# A nanobody against a Coriobacteriia DNA-binding protein

The target, a DNA-binding protein from Coriobacteriia, or possibly one domain of it: MNLFTSDSYRLLCLLANLQTDTLDGKRVRESQQEIAELFHVSKGKLNPLMQSLVASGCIRKYRARSGYTVTDLGARVVEHIAQLEALAHASTESES

The starting nanobody: EVQLVESGGGLVQAGGSLRLSCVASGIDVRKNLMAWYRQPPGNERDWVATIIKRLLLYADSVKGRFTVSRDNAKNTLYLQMNSLEPEDTATYYCWDRPKKIWGQGTLVTVSS

Computed backbone of the complex, before any changes:
Amino acid sequence: MNLFTSDSYRLLCLLANLQTDTLDGKRVRESQQEIAELFHVSKGKLNPLMQSLVASGCIRKYRARSGYTVTDLGARVVEHIAQLEALAHASTESES
Amino acid sequence: EVQLVESGGGLVQAGGSLRLSCVASGIDVRKNLMAWYRQPPGNERDWVATIIKRLLLYADSVKGRFTVSRDNAKNTLYLQMNSLEPEDTATYYCWDRPKKIWGQGTLVTVSS
Repeated sequence: MNLFTSDSYRLLCLLANLQTDTLDGKRVRESQQEIAELFHVSKGKLNPLMQSLVASGCIRKYRARSGYTVTDLGARVVEHIAQLEALAHASTESES
Repeated sequence: EVQLVESGGGLVQAGGSLRLSCVASGIDVRKNLMAWYRQPPGNERDWVATIIKRLLLYADSVKGRFTVSRDNAKNTLYLQMNSLEPEDTATYYCWDRPKKIWGQGTLVTVSS
């Protein structure tokens, strides 16, 4: 069972870490090219992942310029999956 | 003042294991996006693995064989390399994204 392995989730975690505080709130300032480089995929593979995160409400695009923010929902998803992964690892430590 | 120092490289037979260390000074490895890269002889520097908080990303070529970890008390990032192949021969570099700095590199040679 593969509960936490989608590239969309991994990308969401990366974006949450890339955010910096601004006067307007937290913001991912990196371009899609820079994000693709950090995530080590082509822009062509990155784009559908970014679209999926927008569609699910986990990130939101700034309207006036390049940039994204991780929404409250996205932040909760990152936090809850990290908790589930920690619990799953603790219960399956002897199986690996 | 801020530096990364890699160590643990050497000569190892194919199928063997090696653990690299990256000791950080002047940065906090707990929260930083940090990465391992390698540069095979005569080739460009290739991405190996990234660690950011609890997230681990691996290049396809090393998945299942290499593991990144860190020791927050020692402010050290590790790369455990198992089932080494001659293609893994390279100089391995540690990278810190917030400061955009590299270590000096440590050479790994895998003989057949």

The site was largely helical, with Glu30 and His40 in loops. From the binder's CDR2, Ile52 rested against target Asn17, Leu55 against Cys13 and Leu14, and Leu57 against Arg10 and Phe39. Arg97 of CDR3 formed a salt bridge with target Glu30 and lay along Leu38, while framework residues Tyr37 and Trp47 met target His40. Numbering is sequential along each chain and follows no antibody scheme.

All structures and outcomes here were computed, and none was tested experimentally.

## The loops around target Asn17 and Leu18

Binding under L33V+R97K was predicted to be severely impaired. Binder Leu33, in CDR1, had only grazed target Leu18, whereas Arg97 had held Glu30 and Leu38. The variant could not be placed reliably on the target, and neither substitution could be blamed alone.

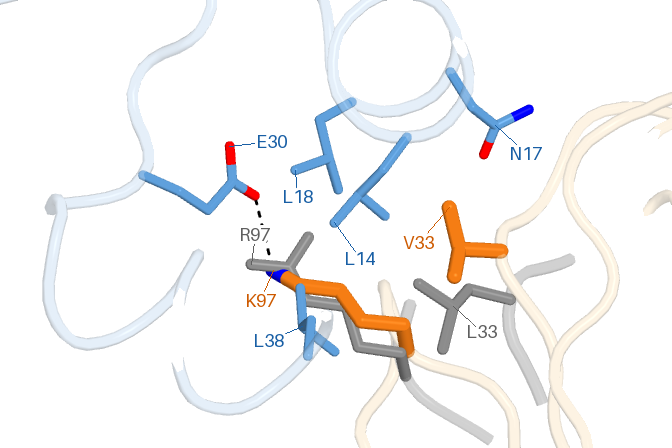
L33V+R97K near target Leu18, Glu30 and Leu38, with old side chains gray, new ones orange and target residues blue. Each close-up shows one of several predicted models, with close polar atoms joined by dashes; only those that persist from model to model count as bonds in the text.

The computed outcome of L33G was a loss. Glycine removed the side chain that had brushed target Leu18, and the binding mode became uncertain. Leucine may have been supporting its own loop, which glycine would leave more flexible.

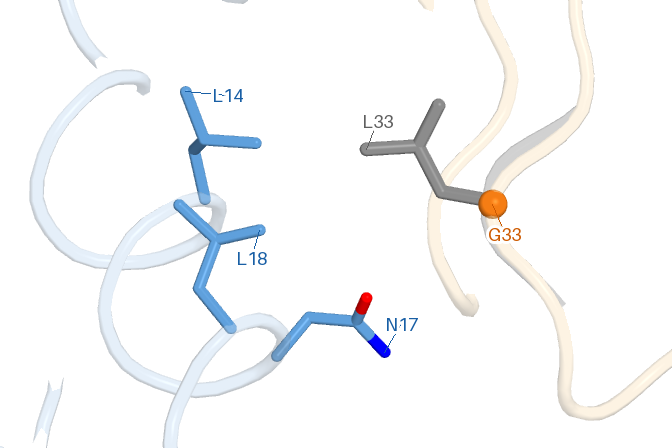
L33G laid onto the earlier design's pose, beside target Leu14, Asn17 and Leu18.

Next to the starting nanobody, the I52T variant was predicted to bind better. Threonine kept isoleucine's contact with target Asn17, and the backbone of binder Lys31 gained a hydrogen bond to that residue. A smaller, more polar neighbour may have let the asparagine's amide reach CDR1. I52T was carried forward.

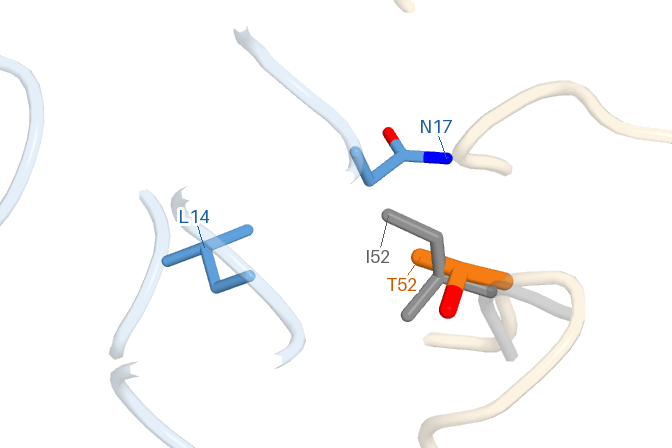
I52T beside target Leu14 and Asn17.

With L33K, modelled binding fell steeply. Leu33 had by then been lightly touching target Leu14 and Asn17, and lysine left no dependable arrangement of the complex. Its charge was probably hard to accommodate in such leucine-rich surroundings.

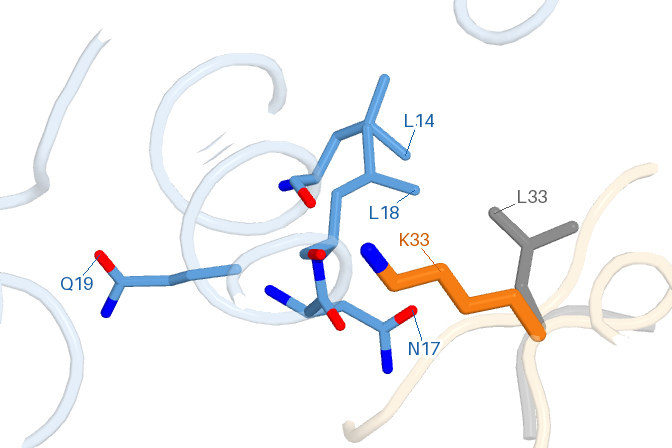
L33K laid onto the earlier design's pose, near target Leu14, Asn17, Leu18 and Gln19.

When the binder took on L33V alone, its expected engagement was greatly impaired. The light contacts with target Leu14 and Asn17 gave way to an uncertain placement. Valine is hydrophobic but shorter and branched nearer the backbone, which suggested that leucine's shape mattered as well as its nonpolar character.

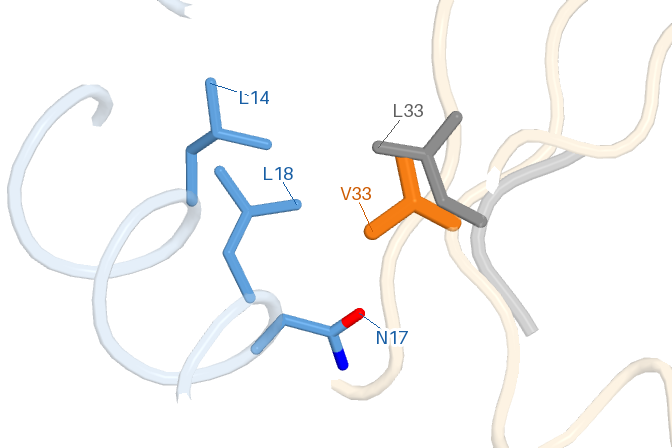
L33V beside target Leu14, Asn17 and Leu18.

## CDR1, CDR2 and the target helix from Arg10 to Leu18

The complex bearing L55M+L57F was predicted to be far looser than that of the best design so far. Binder Leu55 had lain against target Arg10 and Leu14, and Leu57 against Phe39. Both replacements were hydrophobic, yet no trustworthy complex emerged, and their effects could not be separated.

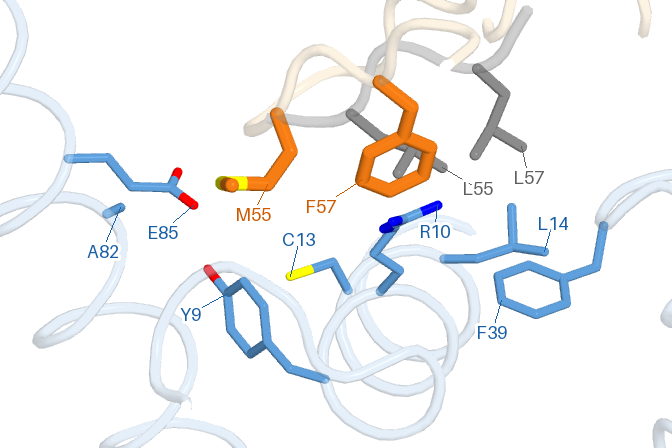
L55M+L57F near target Arg10, Cys13, Leu14 and Phe39.

Predicted binding under R30E was improved. Neither arginine nor glutamate at this CDR1 position touched the target consistently, so the contacts did not explain the gain. Reversing the charge may have acted through longer-range electrostatics or the loop's conformation. R30E was retained alongside I52T.

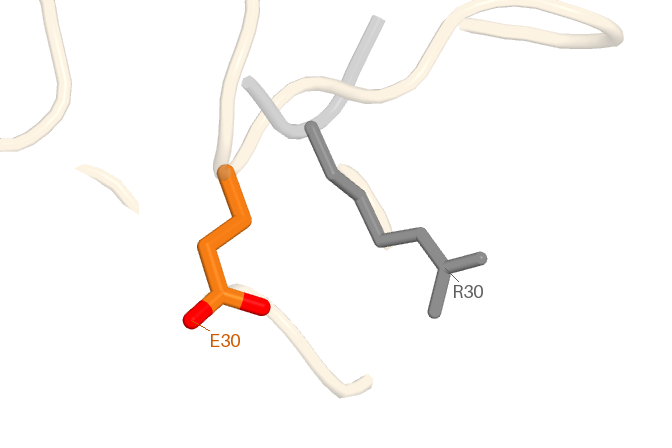
R30E in the binder, with no target residue close enough to be drawn.

The modelled outcome of R54K+L55E was a heavy loss. Binder Arg54 had rested on target Cys13, Val78 and Ala82 and formed a salt bridge with Glu79, while Leu55 covered Arg10 and Leu14. The variant found no convincing placement. Lysine kept the charge without arginine's flat guanidinium group, and glutamate put a charge where leucine had packed; either could have been responsible.

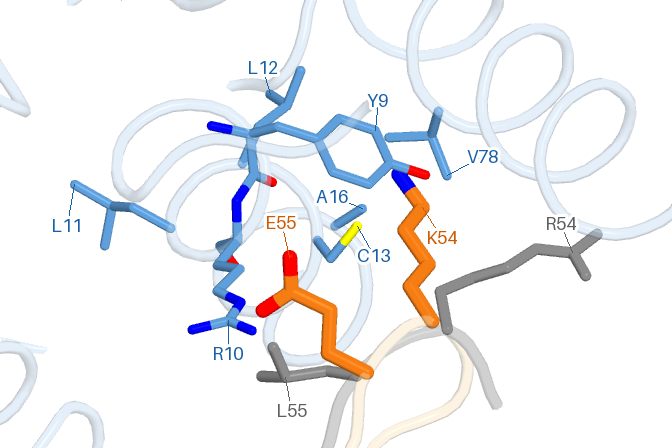
R54K+L55E laid onto the earlier design's pose, near target Arg10, Cys13 and Val78.

Beside the best design so far, the L33W+R54F variant was computed to bind far worse. Tryptophan pressed against target Leu14, Asn17, Leu18 and Leu38, where leucine had made only glancing contact. Phenylalanine kept Cys13 and Val78 and added Ala16 and Asn17, but gave up Ala82 and the Glu79 salt bridge. Binder Lys31 also lost its hydrogen bond to Asn17, and binder Trp95 its contact with Leu38. The added aromatic packing apparently did not repay those losses.

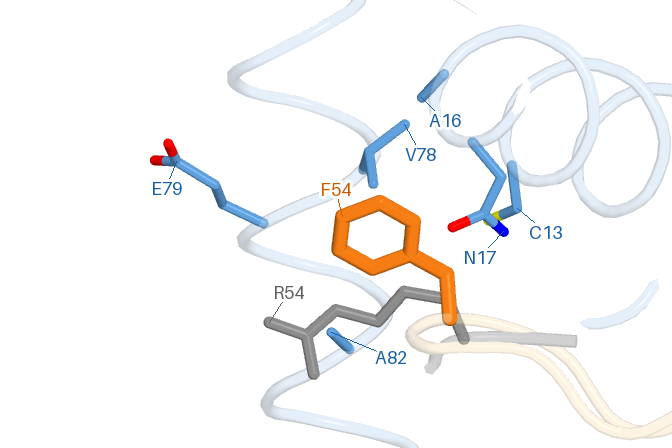
R54F among target Cys13, Ala16, Asn17, Val78, Glu79 and Ala82.

With L57F alone, predicted binding dropped sharply. Phenylalanine kept leucine's contact with target Phe39 and added Arg10, while binder Leu55 reached Cys13. These gains did not account for the result, though the rigid ring may have fitted the space poorly.

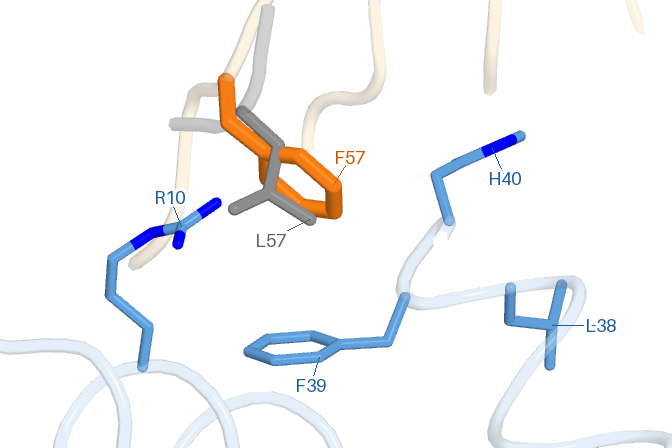
L57F near target Arg10, Leu38, Phe39 and His40.

Once the binder took on L55I, its modelled engagement was strongly impaired. Isoleucine touched target Arg10 and Leu14, as leucine had, and Cys13 as well. No lost contact marked the change, but branching next to the backbone may have strained the CDR2 turn.

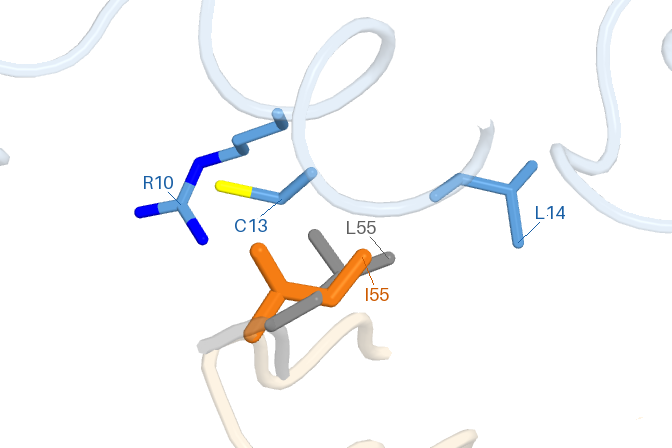
L55I against target Arg10, Cys13 and Leu14.

The complex bearing K31Y+L55Q was expected to be much looser than that of the best design so far, and its geometry was uncertain. Binder Lys31 had bonded to target Asn17 through its backbone, which tyrosine could in principle also do. Glutamine brought a polar amide to the spot where Leu55 had met Arg10 and Leu14. That was a plausible cause, although the pairing left it unproven.

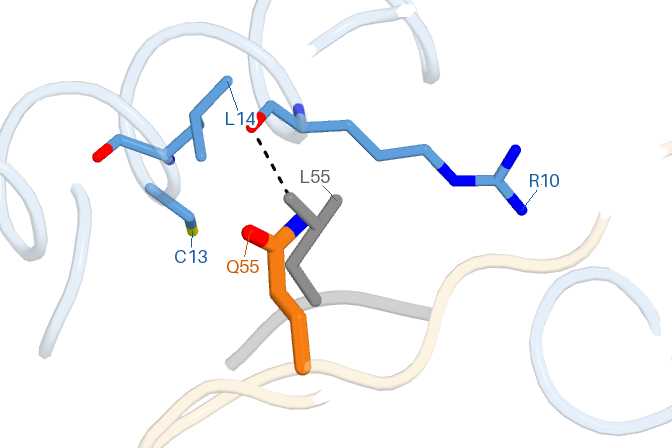
L55Q near target Arg10, Cys13 and Leu14.

## CDR3 at target Glu30 and Leu38, and the neighbouring loops

Binding under L57M+R97H was predicted to be improved. Methionine kept target Phe39 and added Arg10, as phenylalanine had, but with a flexible chain that may have fitted more easily. Histidine exchanged arginine's salt bridge to target Glu30 for a hydrogen bond and lay against both Glu30 and Leu38. Binder Leu33 now met Leu38 too, and binder Lys100 gained a salt bridge with target Glu34. The credit belonged to the pair, and both were carried forward.

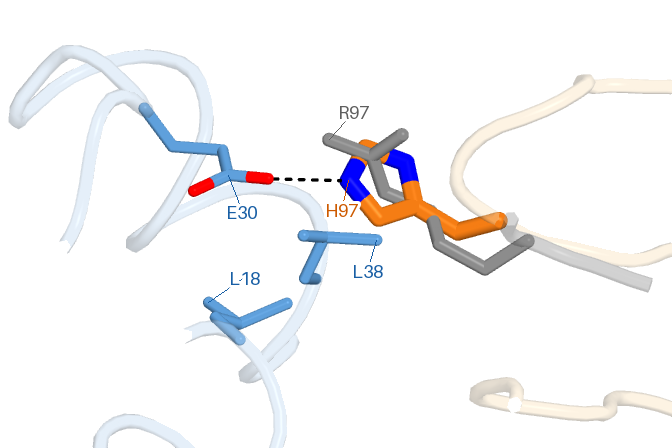
R97H near target Leu18, Glu30 and Leu38.

The computed outcome of H97S was a large loss. Serine kept no lasting hold on target Glu30 or Leu38, and the bridge from binder Lys100 to Glu34 disappeared. It was probably too short to replace histidine, whose ring offered both a hydrogen bond and a packing surface.

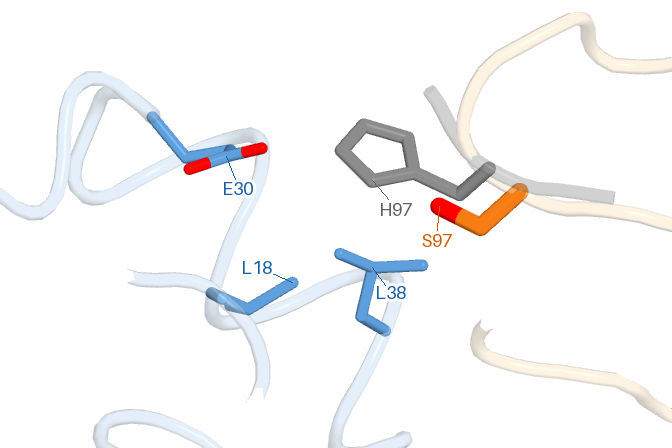
H97S near target Leu18, Glu30 and Leu38.

Against the best design so far, the T52N variant was predicted to bind far worse. Asparagine still touched target Asn17, so the contacts offered no explanation. Threonine and isoleucine both branch near the backbone, and that shape may have mattered more than added polarity.

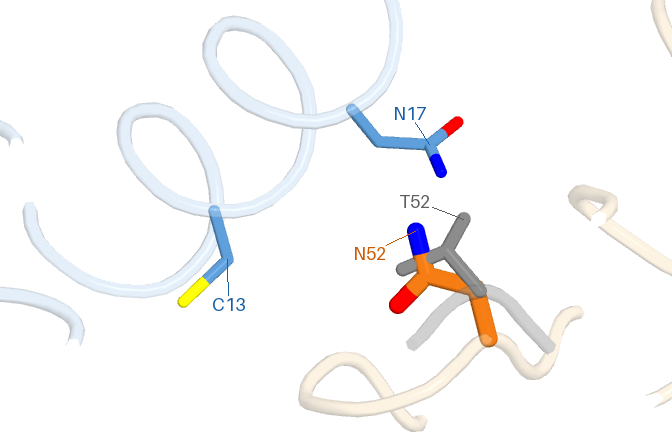
T52N beside target Cys13 and Asn17.

With L33S+L55V, expected binding declined greatly, and the binder could not be positioned with any certainty. Leu33 had rested on target Leu38, and Leu55 on Arg10 and Leu14. Both replacements were shorter and may have left gaps, though their shares of the loss were unknown.

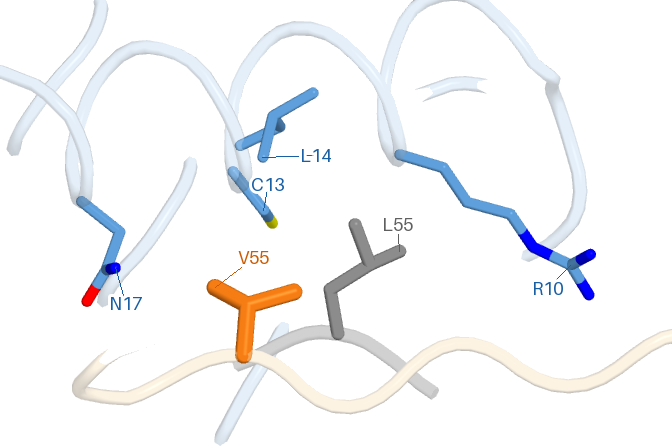
L55V near target Arg10, Cys13, Leu14 and Asn17.

## The interface as a whole

The best design overall carried R30E+I52T+L57M+R97H and was predicted to bind far better than the starting nanobody, with moderate confidence in its modelled interface.

Its sequence: EVQLVESGGGLVQAGGSLRLSCVASGIDVEKNLMAWYRQPPGNERDWVATITKRLLMYADSVKGRFTVSRDNAKNTLYLQMNSLEPEDTATYYCWDHPKKIWGQGTLVTVSS

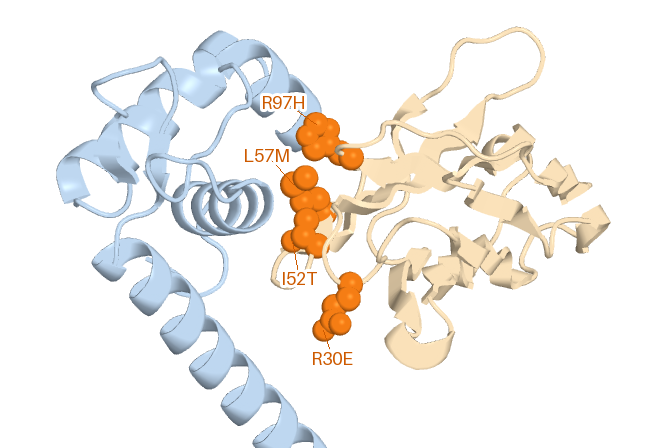
The final complex, with the target pale blue, the binder pale orange and side chains that differ from the start as orange spheres.

The predictions favored a nonpolar centre ringed by polar contacts. At the centre, binder Leu55 covered target Arg10 and Leu14, flexible Met57 met Arg10 and Phe39, and Leu33 and Trp95 rested on Leu38. Leucine was preferred at both 33 and 55, where every design that replaced it fared worse.

Around them, the predictions favored small, branched Thr52 beside target Asn17, with the Lys31 backbone hydrogen-bonded there. Position 97 needed enough reach for target Glu30 and Leu38, which histidine supplied. Binder Arg54 and Lys100 paired with target Glu79 and Glu34, and Trp47 bonded to His40. Away from the contacts, glutamate was preferred to arginine at binder position 30.

The substitutions to avoid, by these predictions, were glycine, valine or lysine at 33, asparagine at 52, isoleucine at 55, phenylalanine at 57 and serine at 97. Replacing Arg54 also looked risky, though it was never tried alone. Touching more of this target was no guarantee of a better computed fit.